# Meeting a Mixed Surface: A Minibinder for an Acyltransferase

The target is an acyltransferase from Oribacterium parvum, possibly shown as a single domain. Its binding site poses a mixed chemical problem. Strands present greasy side chains (Ile15, Ile17, Val29), while acids (Glu16, Asp20, Glu24) and arginines (Arg2, Arg6, Arg9) lie nearby, among loops with exposed backbone. A binder must cover the grease without leaving charges and polar groups unanswered.

Everything here, structures and outcomes alike, is computed; no assay has tested any of it.

Target sequence: MRKGARLGRYQGGTIEIGNDCVLERYSNVNSVGGSIKFGNRVMLGEYGKITGQGGVVIEDDVLFADKVTIIASEHLYEDPNIPIWRQGSYCKGVHIGAGTWVGINVTILQGTDIGRNCVIGAGSVVKGIFPSRCVIAGNPARIIKRYDENGKIWKRV

Starting binder, 73 residues and the first baseline: QNFRITIDVEPFEDDPELLQAFLQAFTAISRGRKSPEERLALYRALEAQYEEFARTGDAEAFRRALAELAAEN

In silico complex, binder last:
Amino acid sequence: MRKGARLGRYQGGTIEIGNDCVLERYSNVNSVGGSIKFGNRVMLGEYGKITGQGGVVIEDDVLFADKVTIIASEHLYEDPNIPIWRQGSYCKGVHIGAGTWVGINVTILQGTDIGRNCVIGAGSVVKGIFPSRCVIAGNPARIIKRYDENGKIWKRV
Amino acid sequence: QNFRITIDVEPFEDDPELLQAFLQAFTAISRGRKSPEERLALYRALEAQYEEFARTGDAEAFRRALAELAAEN
């Protein structure tokens, strides 16, 4: 590959990995000038993809099913008279709290912050800030259940 | 066990498949049936091979080392 062909996509960065992480075959983890930090015992399923332009923090015991994608950047598109790729992009971090389970084929968009022990339904497109102990699903994803401390059950919202 | 490694991605820019091979070797150690102490020693060996590769740029030597570490698990 020519040096110029990788410009802008492979700009360094760091990857940090704790104990007993499992990154399945065909997964792709690329910092792209930012940082990607895994806690301990994180699993990234087959064909999982994480790009780290805005910084990605994945806490302990997060389970990604297969085909989960984390996208840490977004193109600007404010001017309809200019091709979108010429308008630049911006990056925001992604954070996933400990113990969360991310279902198959989920896309997590830049700026997303998911709390501890959440469940992300399969096929969801997730953007935004979600507290701990939620079930989150859909496109666009929204909270569909919360854990009720008093009744000790998951309740529909 | 308190093993943690931070790697700089820049040495892998010309060979992105090598970065994925490194992550697969890490995974093989994590899945292995060795004791926690033995896994820590293997993680340390993997870290040393990464550091040598980052210093020398010798991708062929690193790829052989990764294959050996993966085969051990």

## Gln1Ser

Problem: Residue 1 lies in the loop that opens the binder. Does it matter if the long amide side chain of Gln1 becomes the short hydroxyl of serine?

Solution: Predicted binding is essentially unchanged, and the baseline stays as it was. Gln1 meets target Asn19 through a backbone hydrogen bond, and Ser1 keeps it. The side chain is probably not what counts here.

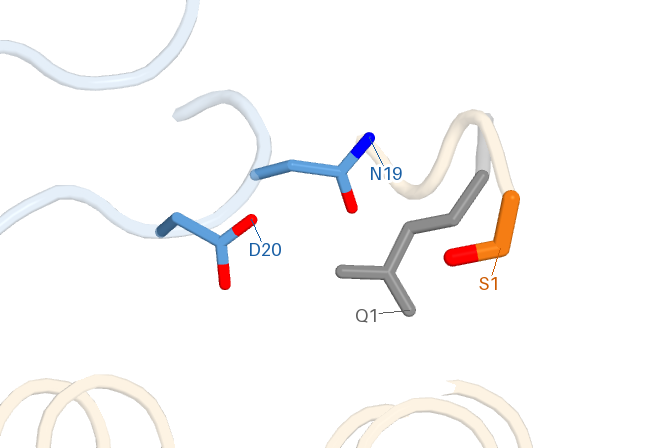
Gln1Ser, with the old side chain gray, the new one orange, and target Asn19 and Asp20 blue. These views use one predicted model apiece and draw its polar contacts as dashes; the discussion ignores those that don't recur across predictions.

## Ile7Arg

Problem: Ile7 sits on the binder's first strand. Can this greasy residue be exchanged for a long, charged arginine?

Solution: The mutation is predicted to be very harmful, so Ile7 stays. In the baseline, Ile7 pairs backbone to backbone with target Ile15 and also covers its side chain. With Arg7, the model finds no dependable placement for the binder. A likely reason is that a charged group is a poor partner for Ile15.

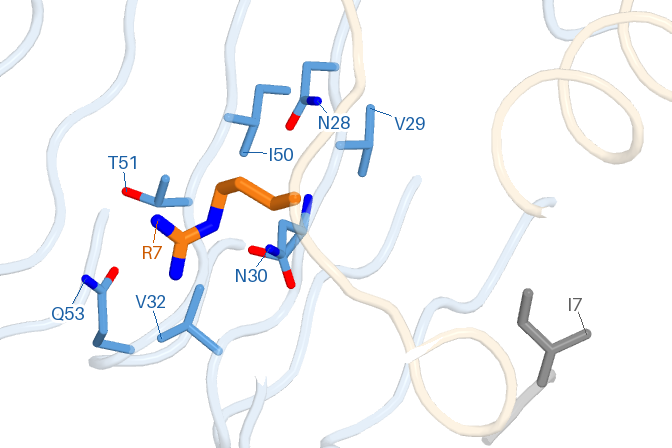
Ile7Arg laid onto the earlier design's pose, near target Asn28, Val29, Asn30, Val32, Ile50, Thr51 and Gln53.

## Thr27Glu

Problem: Thr27 is a small, polar residue on the first helix. What happens when a larger, negatively charged glutamate replaces it?

Solution: Computed binding goes down steeply, and the baseline is kept. Thr27 rests against target Val22 while its side chain hydrogen-bonds to the backbone of target Leu23. The Glu27 design has no reliable pose, perhaps because the added bulk and charge do not suit this spot.

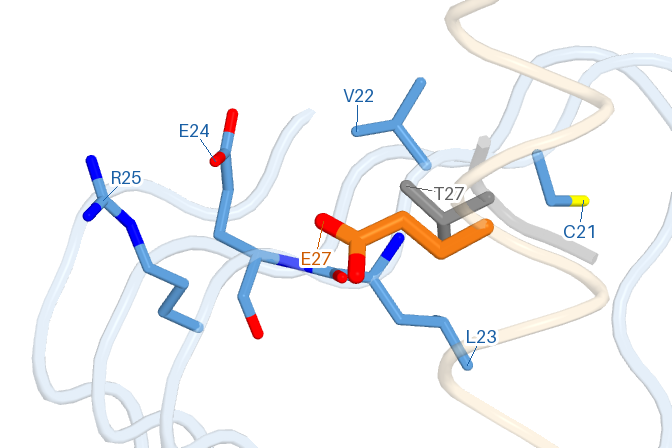
Thr27Glu beside target Cys21, Val22, Leu23, Glu24 and Arg25.

## Arg39His

Problem: Arg39 projects from the second helix. Is histidine, which is shorter and often uncharged, an adequate stand-in?

Solution: No; the calculation strongly disfavors it, and Arg39 remains. The arginine forms a salt bridge with target Asp20. No trustworthy pose emerges with His39, which suggests that a weaker positive charge cannot fill the role.

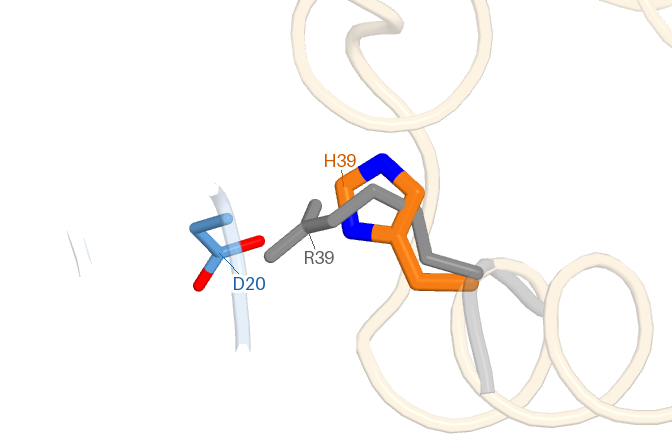
Arg39His laid onto the earlier design's pose, with target Asp20.

## Asp14Tyr

Problem: Asp14 is an acid in the loop before the first helix. Can a bulky, uncharged aromatic take its place?

Solution: The mutation is predicted to be roughly harmless, though it brings no gain and is not carried forward. Asp14 has a salt bridge with target Arg6, whereas Tyr14 holds no lasting contact. Neighboring Glu13 also loses its hydrogen bond to the backbone of target Gly12. The contacts alone would suggest a loss, so they do not explain this result.

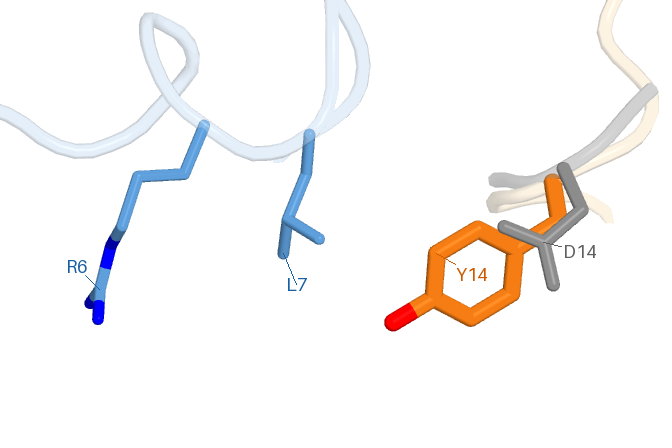
Asp14Tyr beside target Arg6 and Leu7.

## Arg31Tyr

Problem: Arg31 lies on the first helix. Could tyrosine, large but without a charge, do its job?

Solution: Predicted binding is severely reduced, leaving the baseline in place. Arg31 lies over target Val22 and forms a salt bridge with target Glu24. The model cannot place the Tyr31 design with any assurance. Losing the positive charge opposite Glu24 is a plausible cause.

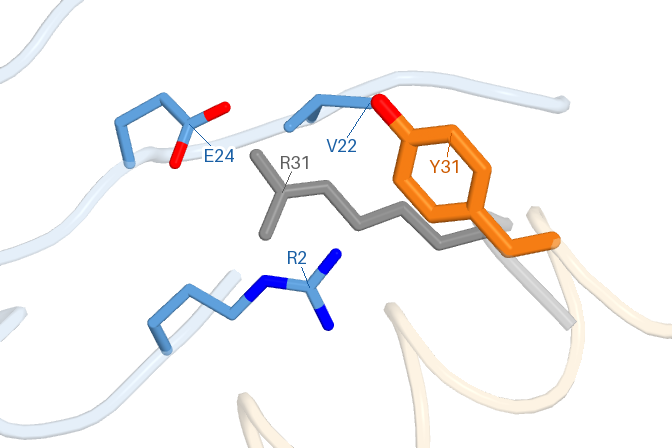
Arg31Tyr beside target Arg2, Val22 and Glu24.

## Leu23Phe

Problem: Binder Leu23 is a greasy residue on the first helix. Is there anything to gain from a larger, aromatic one?

Solution: Yes, predicted binding is improved, and Phe23 joins the baseline. The leucine touches target Leu23 and Val29; the phenylalanine keeps both and adds Ile15 and Ile17. Binder Leu19 gives up its own contact with Ile15. The broader greasy coverage probably outweighs that loss.

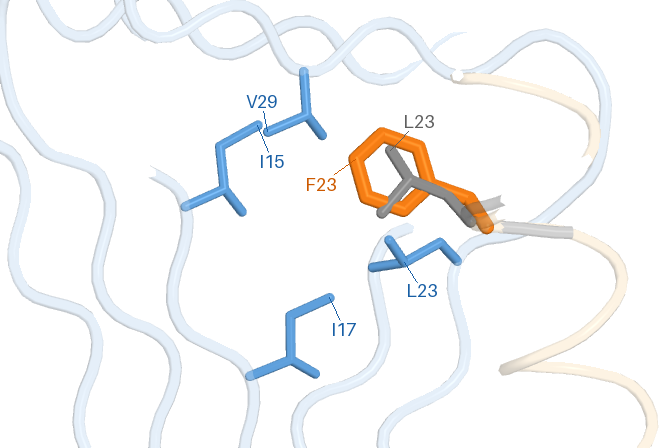
Leu23Phe beside target Ile15, Ile17, Leu23 and Val29.

## Arg39Leu

Problem: Back on the second helix, can Arg39 be replaced by leucine, which has bulk but no charge at all?

Solution: This is expected to hurt badly, and Arg39 stays. Its salt bridge with target Asp20 disappears, the binder adopts a different pose, and Leu39 makes only marginal contact with target Arg9. As with histidine, the missing full positive charge is the likely culprit.

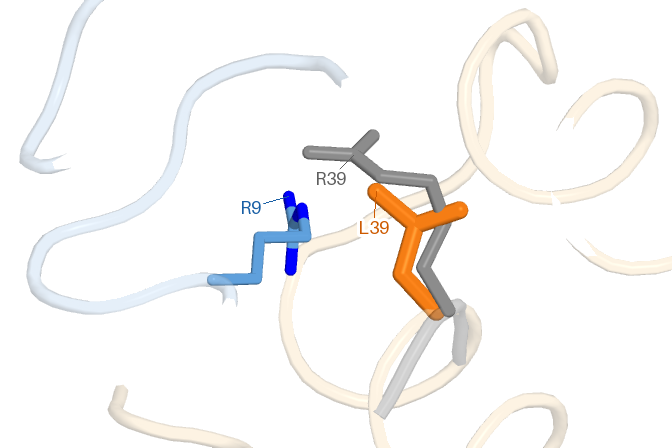
Arg39Leu, with the old binder laid onto the new pose, and target Arg9.

## Thr27Leu

Problem: Glutamate at position 27 brought both size and charge. Does leucine, larger than threonine but uncharged, fare differently?

Solution: It does not; computed binding again falls sharply, and Thr27 is retained. Leucine cannot make the side-chain hydrogen bond to the backbone of target Leu23, and the model offers no convincing pose. Both failed replacements are bulkier than threonine, so the site may need something small as well as polar.

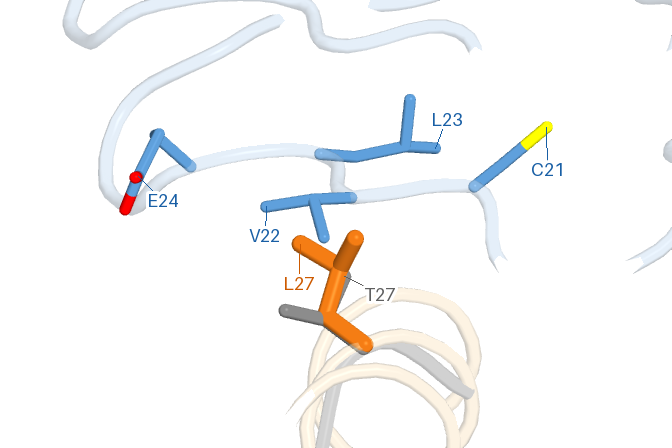
Thr27Leu laid onto the earlier design's pose, with target Cys21, Val22, Leu23 and Glu24.

## Arg31Leu

Problem: If tyrosine cannot replace Arg31, can the slimmer, greasy leucine?

Solution: The calculation strongly disfavors this mutation too, and the baseline holds. The contact with target Val22 and the salt bridge with target Glu24 both vanish. The pose shifts, and Leu31 ends up against target Glu16, an acid that a greasy side chain cannot neutralize. Charge again looks like the missing ingredient.

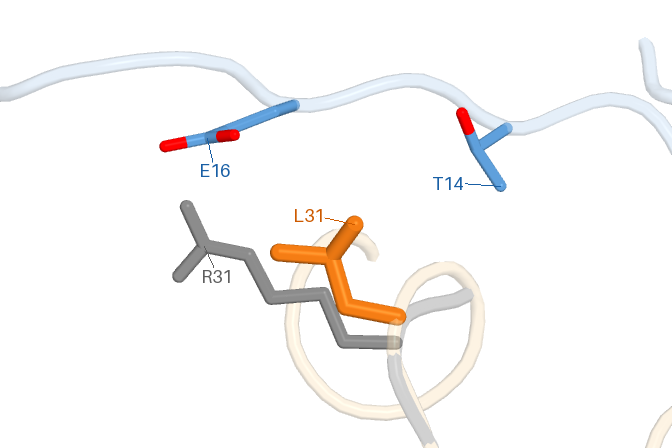
Arg31Leu, with the old binder laid onto the new pose, and target Thr14 and Glu16.

## Phe23Met

Problem: Phe23 is now part of the baseline. Would methionine, greasy but flexible and not aromatic, serve as well?

Solution: Predicted binding is reduced, a plain loss rather than a collapse, and Phe23 stays. Met23 still covers target Ile15, Ile17 and Leu23 but loses Val29. The ring's broad, rigid face probably suits this patch better.

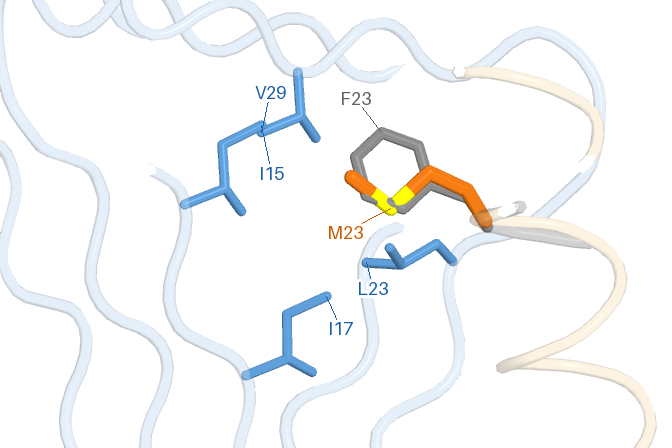
Phe23Met beside target Ile15, Ile17, Leu23 and Val29.

## Glu13Lys

Problem: Glu13 sits in the loop before the first helix. What does reversing its charge do?

Solution: Very little: predicted binding is about the same, and the baseline does not change. Glu13 rests on target Tyr10 and hydrogen-bonds to the backbone of target Gly12, while Lys13 only grazes Tyr10. Those contacts apparently contribute little to the prediction.

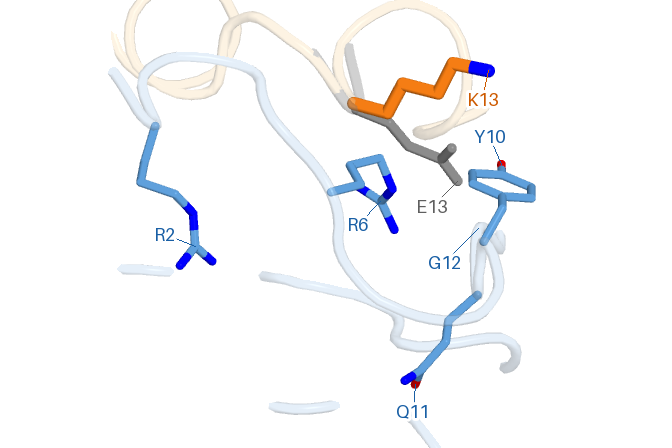
Glu13Lys beside target Arg2, Arg6, Tyr10, Gln11 and Gly12.

## Phe22Ser

Problem: Phe22 is on the first helix, next to Phe23. Can its large ring be cut down to a small, polar serine?

Solution: The mutation is predicted to be highly damaging, so Phe22 stays. Yet Phe22 has only slight contact with target Ile17, too little to account for the size of the drop. It may matter more inside the binder than at the interface, though the contacts cannot confirm this. The Ser22 design has no dependable pose.

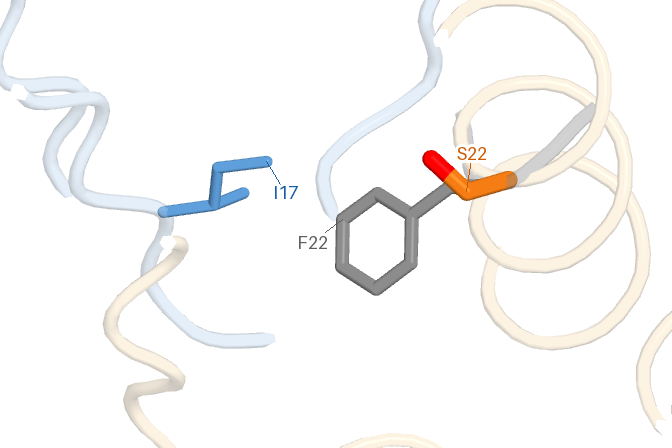
Phe22Ser laid onto the earlier design's pose, with target Ile17.

## Val9Gln

Problem: Val9 lies in the loop just after the first strand. Should this greasy residue become a longer, polar glutamine?

Solution: The change is predicted to be helpful, and Gln9 joins Phe23 in the baseline. Val9 packs against target Gly12, Gly13 and Ile15. Gln9 keeps the backbone pairing with Gly13 and the contact with Gly12, gives up Ile15, and reaches Asn30. It also hydrogen-bonds to Ser31, at both its backbone and its side chain. These new polar contacts are the likely source of the gain.

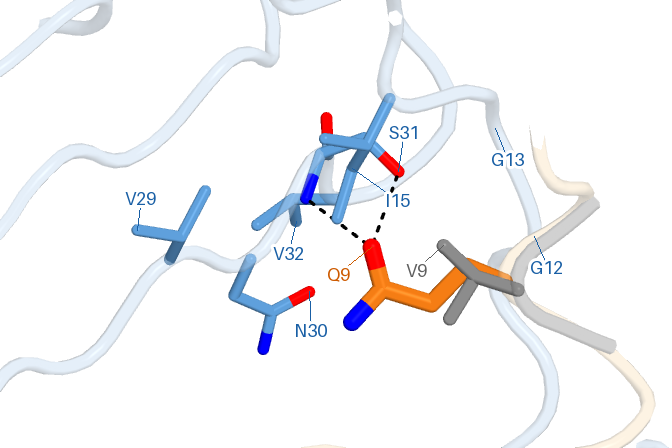
Val9Gln beside target Gly12, Gly13, Ile15, Val29, Asn30, Ser31 and Val32.

## Asp14Tyr, in the new baseline

Problem: The same mutation made little difference in the starting design. Does that still hold with Phe23 and Gln9 present?

Solution: No, computed binding now drops drastically, and Asp14 is kept. In this baseline its salt bridge is with target Arg2 rather than Arg6, and the Tyr14 design has no reliable pose. Losing the acid may cost more here, but the contacts do not show why the two backgrounds differ so much.

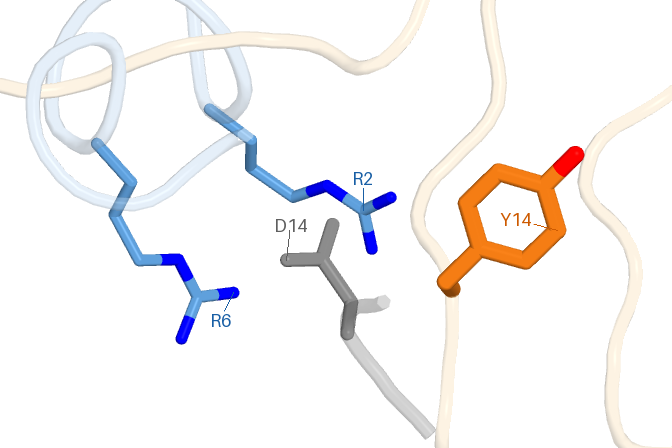
Asp14Tyr laid onto the earlier design's pose, with target Arg2 and Arg6.

## Glu13Asp

Problem: Does Glu13 tolerate a shorter side chain that keeps its negative charge?

Solution: It does, with predicted binding nearly level and the baseline unaltered. Glu13 now rests on target Tyr10 and hydrogen-bonds to the backbone of Gln11 and Gly12. Asp13 has only faint contact with this area, and Gln9 no longer packs on Gly12. Neither change seems to weigh much.

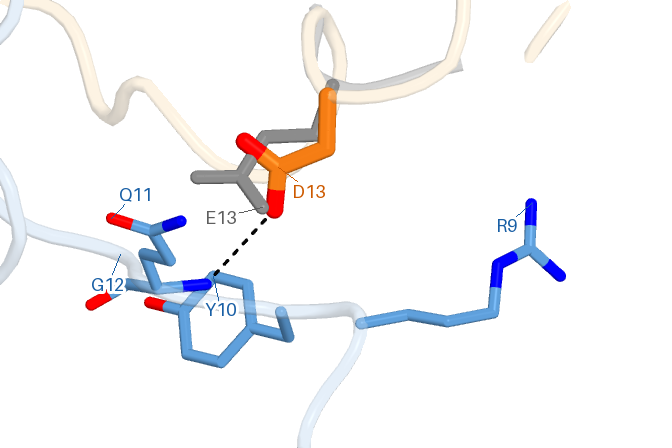
Glu13Asp beside target Arg9, Tyr10, Gln11 and Gly12.

## Glu13Asn

Problem: And if the charge goes as well, leaving a short amide?

Solution: The outcome is again neutral, and Glu13 remains in the baseline. Asn13 lightly brushes target Gln11 and Gly12, without the hydrogen bonds of Glu13. Neither length nor charge appears critical at this position.

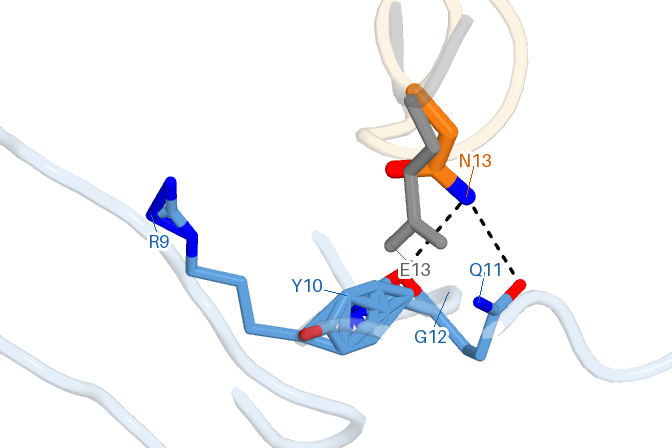
Glu13Asn beside target Arg9, Tyr10, Gln11 and Gly12.

## The design that emerges

The best design carries two mutations, Leu23Phe and Val9Gln, and its predicted binding is far better than that of the starting binder.

Final binder: QNFRITIDQEPFEDDPELLQAFFQAFTAISRGRKSPEERLALYRALEAQYEEFARTGDAEAFRRALAELAAEN

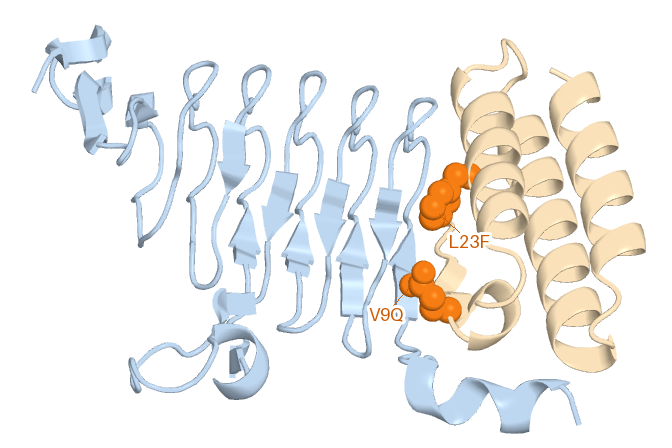
The whole final complex, target pale blue and binder pale orange, with the side chains that differ from the start as orange spheres.

## What this target wants from a binder

The predictions favor a greasy center. Over target Ile17, Leu23 and Val29, position 23 does best with a broad aromatic: phenylalanine outranks both leucine and methionine. Position 7 calls for a greasy strand residue against Ile15, and arginine there is to be avoided.

Around that center, charges need partners. Arg39 opposite Asp20 and Arg31 opposite Glu24 each fail with both replacements tried, so a full positive charge is the safe choice. Position 27 favors threonine, small and able to hydrogen-bond, over leucine or glutamate. At position 9, a polar side chain that can reach Ser31 is preferred to valine.

Other positions call for caution. Asp14 is best kept in the final design, although its replacement was tolerated in the starting one. Phe22 should also stay, for reasons the interface does not reveal. Position 13 accepts lysine, aspartate or asparagine, and position 1 accepts serine, so both offer freedom but no predicted gain so far. Arg4, which forms a salt bridge with target Glu16, and Tyr43, which hydrogen-bonds to Asp20, look useful but remain untested.